Q: The target is Immunity protein 53 from an unclassified Pelosinus, possibly just one domain of it, and the binder is a nanobody.

Target sequence: MNVIKLLEEWYISNCEGDWEHDWNVKIQSVDMLGWLISINLVDTRVDGKEFPVYKVERSVDDWVHCKVENSIFNGSGGAGNLEEILIVFITWLVKVDKNFRKKK

Starting nanobody: DVQLVESGGGLVQAGGSLGLSCAASGTISSFNIMGWYRQAPGKQREMVATSSFGGYTWYADSAKGRFTISRDNAKNTVYLQMNSLKPEDTAVYYCNYEKVYDDGSVDDYWGQGTQVTVSS

Co-folded model of the target and the binder:
Amino acid sequence: MNVIKLLEEWYISNCEGDWEHDWNVKIQSVDMLGWLISINLVDTRVDGKEFPVYKVERSVDDWVHCKVENSIFNGSGGAGNLEEILIVFITWLVKVDKNFRKKK
Amino acid sequence: DVQLVESGGGLVQAGGSLGLSCAASGTISSFNIMGWYRQAPGKQREMVATSSFGGYTWYADSAKGRFTISRDNAKNTVYLQMNSLKPEDTAVYYCNYEKVYDDGSVDDYWGQGTQVTVSS
Repeated sequence: MNVIKLLEEWYISNCEGDWEHDWNVKIQSVDMLGWLISINLVDTRVDGKEFPVYKVERSVDDWVHCKVENSIFNGSGGAGNLEEILIVFITWLVKVDKNFRKKK
Repeated sequence: DVQLVESGGGLVQAGGSLGLSCAASGTISSFNIMGWYRQAPGKQREMVATSSFGGYTWYADSAKGRFTISRDNAKNTVYLQMNSLKPEDTAVYYCNYEKVYDDGSVDDYWGQGTQVTVSS
């Protein structure tokens, strides 16, 4: 199991409405050897849930900054930090999304 | 399915330190999140610190700079080192284990809680 698989499962579980017609998930590399991730949370089960800002700076090339503003998750990080940004997002989803939290 | 055993609570004076520990046993998942929550009388249970399976940690604002979460994956144990304790840290501290299954479903497991009392 990995964070990509969990992101896919969360995305699928949100497709019961019109969510897929808006912004969804964008993962972009940037010129300065880094990553930007934007995830539109509007009308998802986690829209409006508090996200504790995650900010770490270990070196000029090794950093992550994640926040939620205006119903959009914005994660950024250095070139080696893509997985960390996704782990931060998924960890938050597990904490706040009722469908992720329950097993029947 | 998962059992949690907490230890390390007690009475301490303001400015002091305490370490909490929580050992998980049973059916351990490869993707799990362990953490510490607390509940003071008359308040809702709140997150204090969490540590994901990859070692990523989150802290409540009230804990940053004073508390450190760590884990020993070989023992399935999470620790909370609490320094510079204040009377407002007085609460029952609960260990949490979030078990994530292959289909994306999640079960929560909770310890029985350990009392931390900080006197002025």

How does this design sit on the target?

A: The predictions give it no reliable placement, so there are no starting contacts to describe. All structures and binding outcomes here come from computation, not experiment. Residues are numbered sequentially along each chain, not by an antibody scheme. Mutations are always in the binder, and each candidate is compared with the parent, the best design so far.

Q: What does F31M/T50W/D108A do?

A: Predicted affinity is about unchanged, so the parent stays. This candidate does settle into a pose: M31 in CDR1 lies against the target's M1 and L6, and W50 in CDR2 against its T91 and K95. A108 in CDR3 finds no consistent partner. The contacts don't explain why no gain follows.

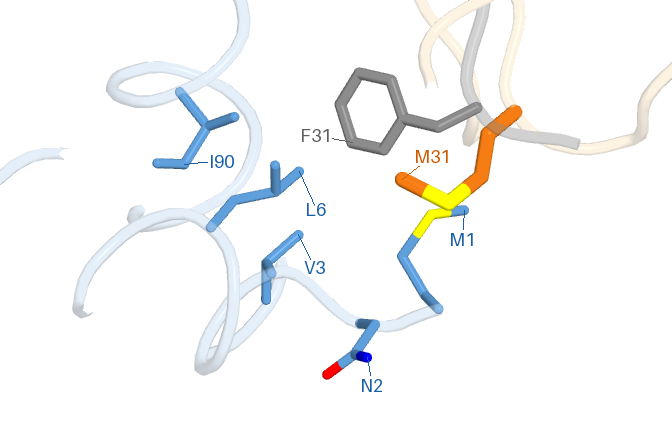
F31M near target M1, N2, V3, L6 and I90, with the old side chain gray, the new one orange and target residues blue. The close-ups each come from a single predicted structure, whose polar contacts are dashed; a bond that most other predictions lack is treated as absent in the text.

Q: What about D102M/V106Y in CDR3?

A: Predicted affinity decreases. The loop trades a charge for a greasy side chain and gains an aromatic ring, but with neither design reliably placed, contacts offer no explanation.

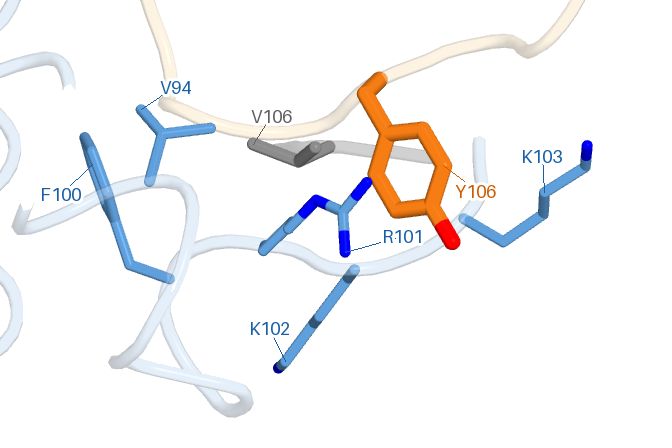
V106Y with target V94, F100, R101, K102 and K103.

Q: How does I33W/V100W fare?

A: It makes little difference to predicted affinity and is not kept. Tryptophans offer broad nonpolar faces, yet adding them to CDR1 and CDR3 leaves the binder's position unresolved.

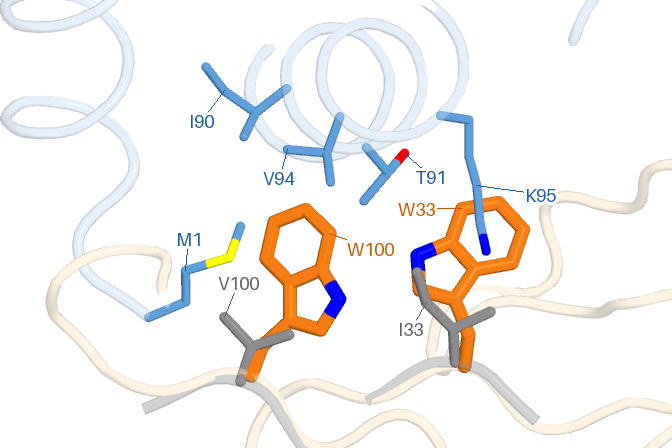
I33W/V100W with target M1, I90, T91, V94 and K95.

Q: And F53I/E98G/G104V?

A: These are predicted to impair binding. CDR2 loses a ring, while CDR3 loses an acid and has its glycine moved. That could change how the loop bends, but there is no dependable pose to check this against.

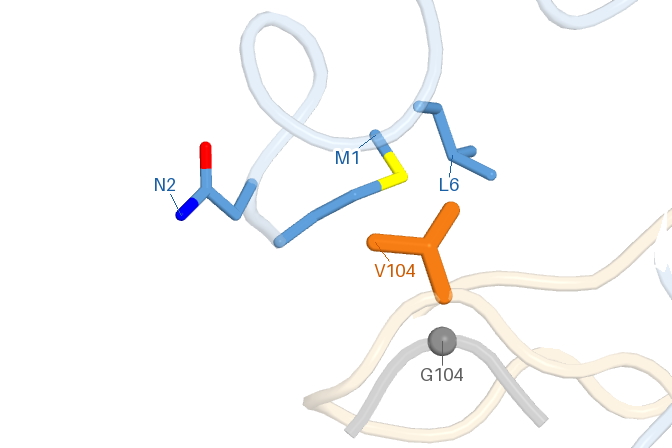
G104V with target M1, N2 and L6.

Q: What happens with F31Y/F53L?

A: Predicted affinity is lower. The ring at CDR1 position 31 gains a hydroxyl and the ring at CDR2 position 53 becomes aliphatic. The binder remains unplaced, and neither change can be singled out.

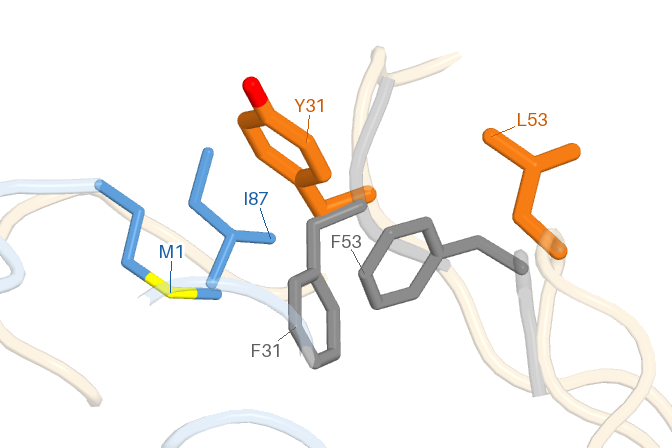
F31Y/F53L with target M1 and I87.

Q: What does S105F/D108N bring?

A: It lowers predicted affinity. CDR3 swaps a small polar side chain for a ring and an acid for its neutral amide, with no trustworthy contacts before or after.

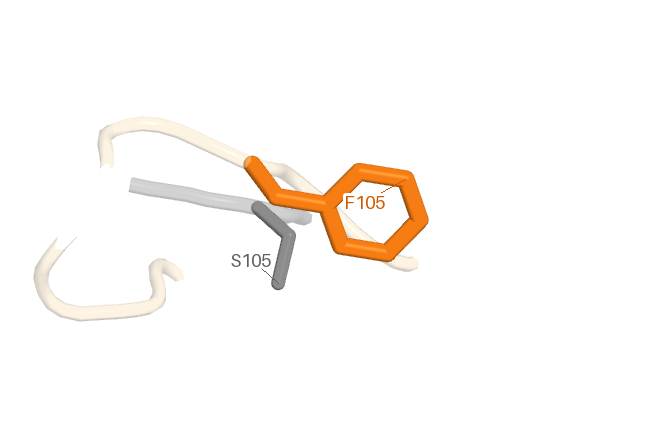
S105F, with no target residue near enough to draw.

Q: How about F31Y/I33M/T50E?

A: Predicted affinity decreases. A hydroxyl and a flexible methionine in CDR1, with an acid in CDR2, yield no settled pose. Both candidates carrying F31Y fall behind, though it is never tested alone.

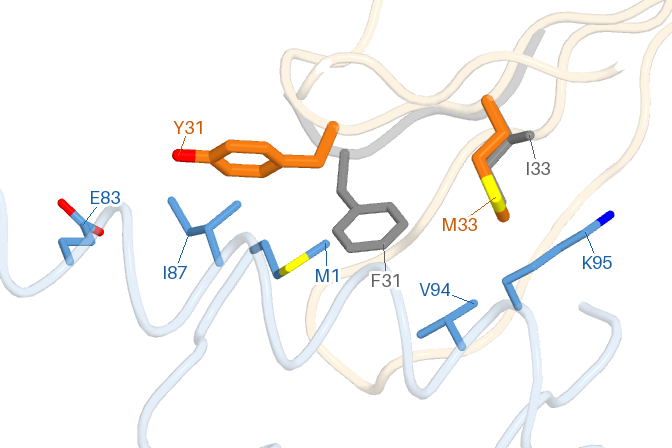
F31Y/I33M with target M1, E83, I87, V94 and K95.

Q: What is the result of Y101S/V106Y/D107N?

A: The set is predicted to impair binding. It shifts a tyrosine along CDR3 and removes a negative charge, and how the loop meets the target is still uncertain.

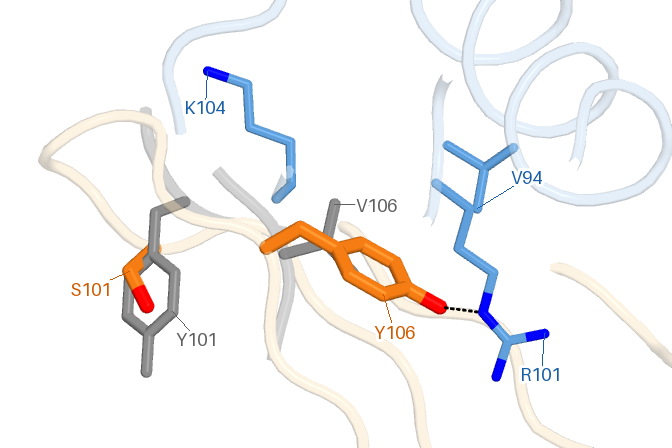
Y101S/V106Y with target V94, R101 and K104.

Q: And T57M/W58Y/Y101D?

A: Predicted affinity is lower than the parent's. CDR2 gains a methionine and a smaller ring, and an acid replaces a CDR3 tyrosine. No credible interface emerges to show which matters.

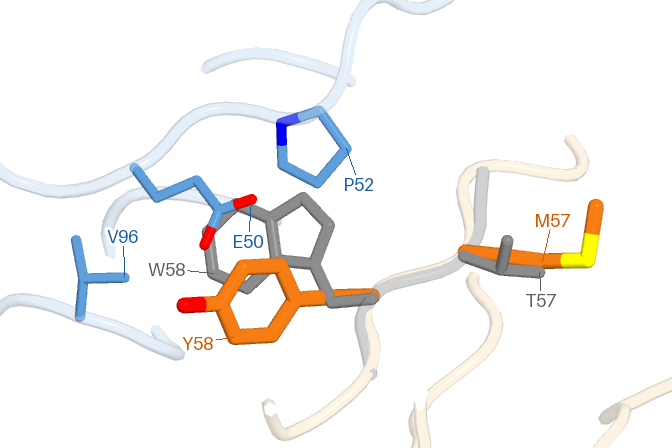
T57M/W58Y with target E50, P52 and V96.

Q: What do the conservative swaps Y101F/V106I do?

A: They decrease predicted affinity. CDR3 merely loses a hydroxyl and gains a carbon, and without a firm placement the drop goes unexplained.

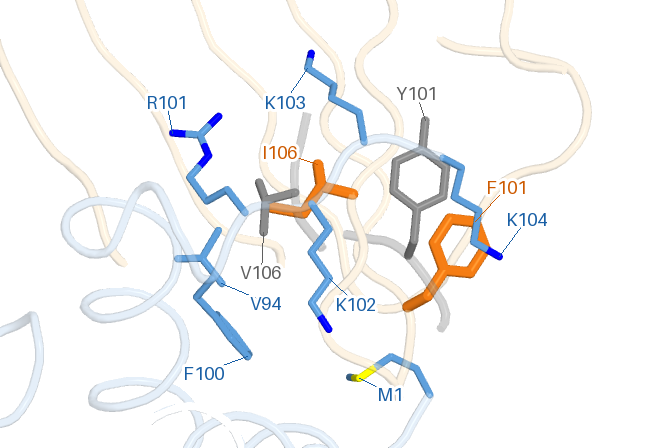
Y101F/V106I with target M1, V94, F100 and R101 through K104.

Q: How does I33L/D102E/D107E compare?

A: Predicted affinity holds roughly level, and the parent is retained. The CDR1 side chain stays aliphatic, the CDR3 acids lengthen but keep their charge, and the pose stays undetermined.

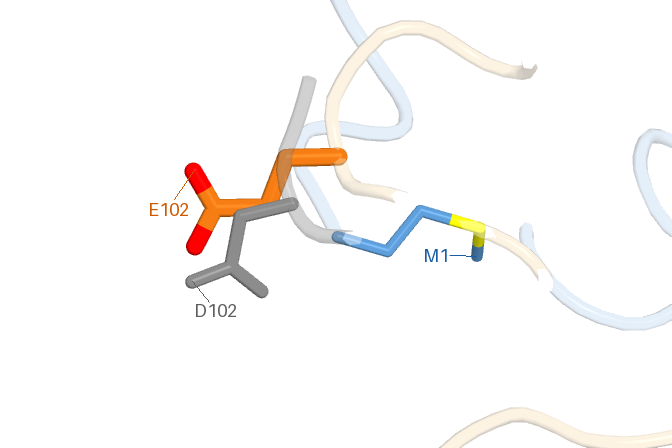
D102E with target M1.

Q: What about Y56W/V106P?

A: The pair is predicted to impair binding. CDR2 takes a larger ring, while proline restricts the CDR3 backbone and removes a hydrogen bond donor. Either might matter, but no reliable contacts distinguish them.

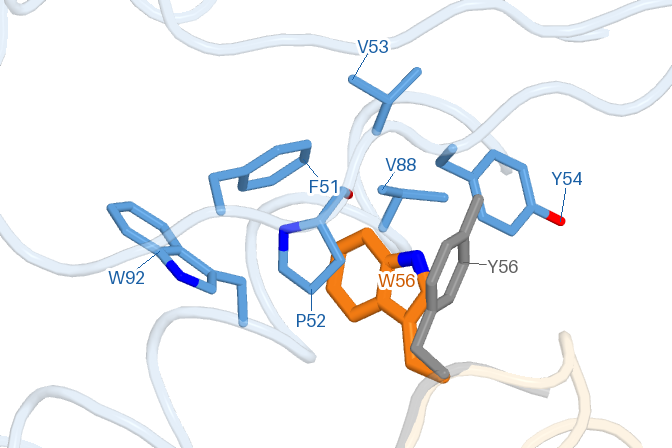
Y56W with target F51, P52, V53, Y54, V88 and W92.

Q: And I33N/Y101Q/D108A?

A: Predicted affinity goes down. Amides replace largely nonpolar side chains in CDR1 and CDR3, and an acid is removed. The binder again has no clear seat on the target.

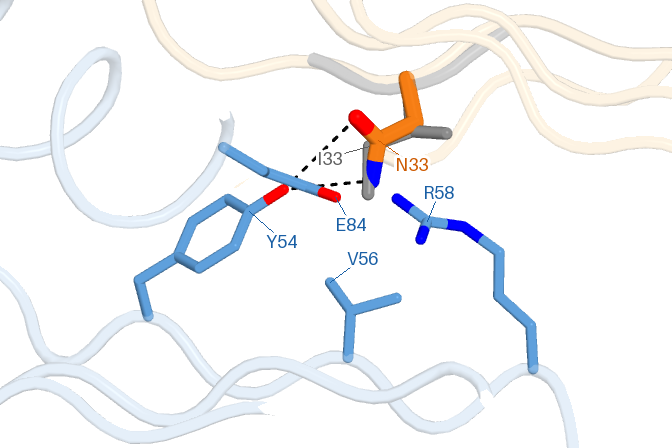
I33N with target Y54, V56, R58 and E84.

Q: What does Y56L/V100I do?

A: Predicted affinity increases greatly, and this candidate becomes the parent. The previously unplaced binder now has a defined pose. Its L56, in CDR2, nestles among the target's F51, P52 and Y54 and the helical residues V88, T91 and W92. Its I100, in CDR3, rests on target V94 in the same helix.

Leucine plausibly fits this mostly hydrophobic patch where a long, rigid tyrosine does not, and isoleucine offers a little more nonpolar surface than valine. The mutations arrive together, so neither can take sole credit.

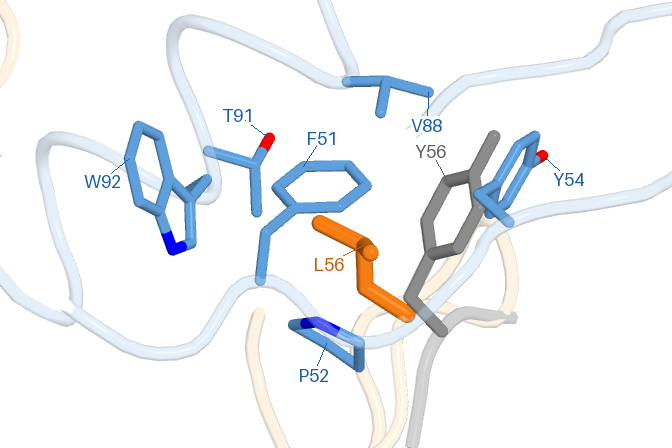
Y56L with target F51, P52, Y54, V88, T91 and W92.

Q: On that parent, how does W58F/K99R/G104A fare?

A: Predicted affinity is much lower. In CDR2, F58 keeps the tryptophan's contacts with target P52, W92 and K95 and adds V96. In CDR3, position 99 has no lasting contact as either lysine or arginine. Where G104 only grazed target L6, V94 and K102, A104 leans on target F100 and forms a backbone hydrogen bond with K102.

Elsewhere, binder S52 and D102 pick up target T91 and N2, respectively. However, binder I33 and E98 lose their packing and salt bridge with target K95, and binder F53 leaves target I87. Replacing a flexible glycine may reshape CDR3 and shift the binder, though that is only an inference.

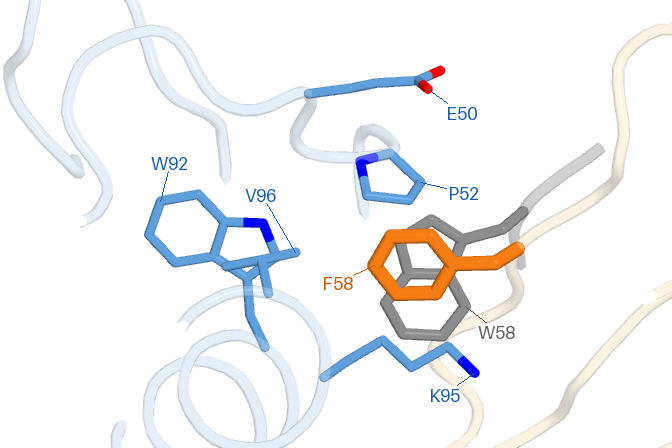
W58F with target E50, P52, W92, K95 and V96.

Q: What happens with F31L/L56F?

A: Predicted affinity decreases sharply, and the parent is kept. Binder F31 lay against target M1 and I87, and L56 occupied the patch around P52 and W92, but now no dependable pose remains. Designs with tyrosine, tryptophan or phenylalanine at 56 mostly go unplaced, which suggests a ring fits poorly there. F31L could also contribute.

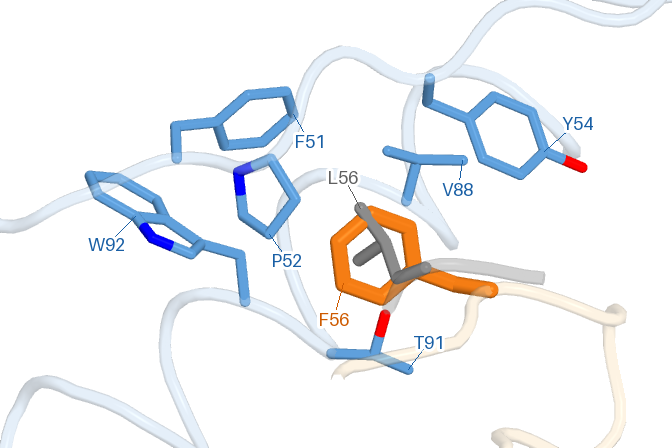
L56F with target F51, P52, Y54, V88, T91 and W92.

Q: How about F53K/W58F/D107E?

A: Predicted affinity is essentially the same, so these are not carried forward. K53 gives up the phenylalanine's contact with target I87, F58 still meets P52, W92 and K95, and E107 only brushes target K104, which D107 rested against. Binder I100 moves from target V94 to M1, and binder D61 comes near the like-charged target E50.

Since W58F is tolerated here, it is unlikely to explain the large drop with W58F/K99R/G104A by itself. The ring at 53 also seems dispensable in this combination.

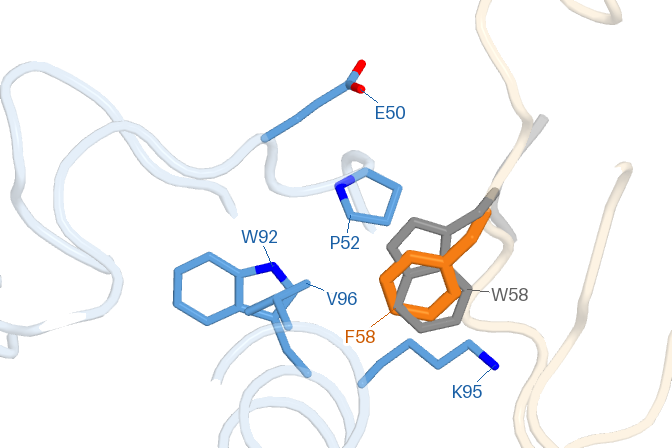
W58F with target E50, P52, W92, K95 and V96.

Q: And G55R/W58Y, both in CDR2?

A: They are predicted to impair binding severely, leaving the parent in place. G55 sat just within reach of target Y54, and W58 lay on P52, W92 and K95; the candidate has no reliable pose at all. Arginine may crowd the loop or disfavor a bend that glycine allows, but the tyrosine's hydroxyl cannot be ruled out.

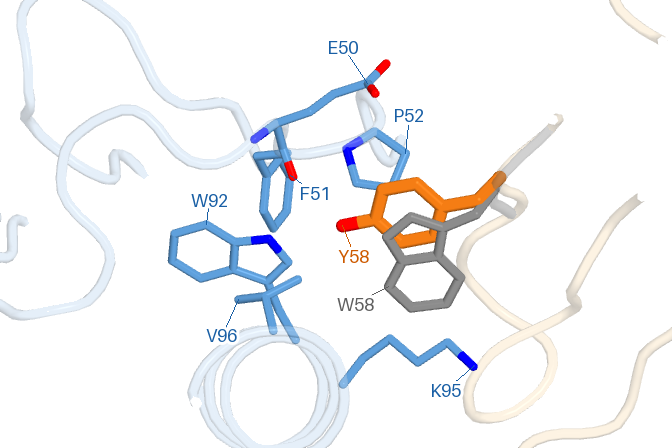
W58Y with target E50, F51, P52, W92, K95 and V96.

Q: What does F31V/L56Q/D107E do?

A: Predicted affinity is higher, making this the new parent. V31 keeps the contacts with target M1 and I87 and adds T91. Q56 gives up leucine's packing with F51, V88, T91 and W92, but stays against P52 and Y54 and hydrogen bonds to the P52 backbone. E107 has only a glancing contact with target K104.

The neighbors adjust too. Binder T50 gains a hydrogen bond to target K95 as binder Y37 loses one, and binder F53 reaches T91. Binder W58 leaves W92 and hydrogen bonds to the target's E50 backbone, while binder G54 loses its backbone hydrogen bond to target Y54. Glutamine may suit the rim of the patch, where a slim side chain can both pack and bond, but no mutation here is isolated.

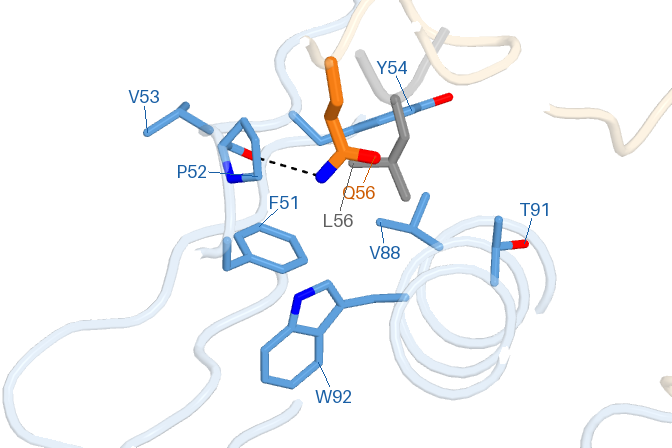
L56Q with target F51, P52, V53, Y54, V88, T91 and W92.

Q: Which design is best overall?

A: That last candidate, which differs from the start by F31V/Y56Q/V100I/D107E. Its predicted affinity is far higher than the starting design's, and its modelled interface is confident.

Final sequence: DVQLVESGGGLVQAGGSLGLSCAASGTISSVNIMGWYRQAPGKQREMVATSSFGGQTWYADSAKGRFTISRDNAKNTVYLQMNSLKPEDTAVYYCNYEKIYDDGSVEDYWGQGTQVTVSS

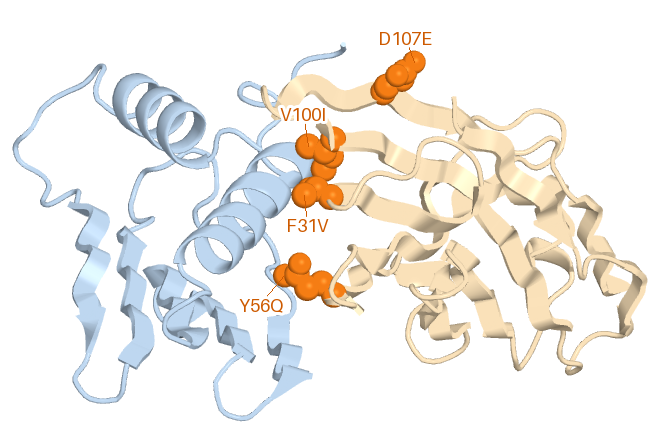
The final complex, with the target pale blue, the binder pale orange and side chains that differ from the start as orange spheres.

Q: What does this target want from a binder?

A: The predictions favor nonpolar cover for its helix, with polar contacts around the edges. Binder V31, I33, F53 and I100 together cover target I87, T91, V94 and K95, and binder T50 hydrogen bonds to K95. Beside the helix, the target's E50 to Y54 stretch favors a medium-sized, nonaromatic side chain at binder position 56, leucine or glutamine, and a ring at 58. Tryptophan there can also donate a hydrogen bond to the target backbone.

The target's basic tail is matched by CDR3. The binder's acidic E98 and D108 form salt bridges with target R101, its D103 and V106 make hydrogen bonds involving the backbone with K102, and its Y101 and S105 lie against K104. Binder D102 holds the target's N-terminal M1 and N2.

The predictions argue against aromatic rings at 56 and, more tentatively, against replacing G55 or G104 or putting tyrosine at 31, 58 or 106. Each of these changes comes with other mutations, so the cautions rest on combinations, and real binding remains untested.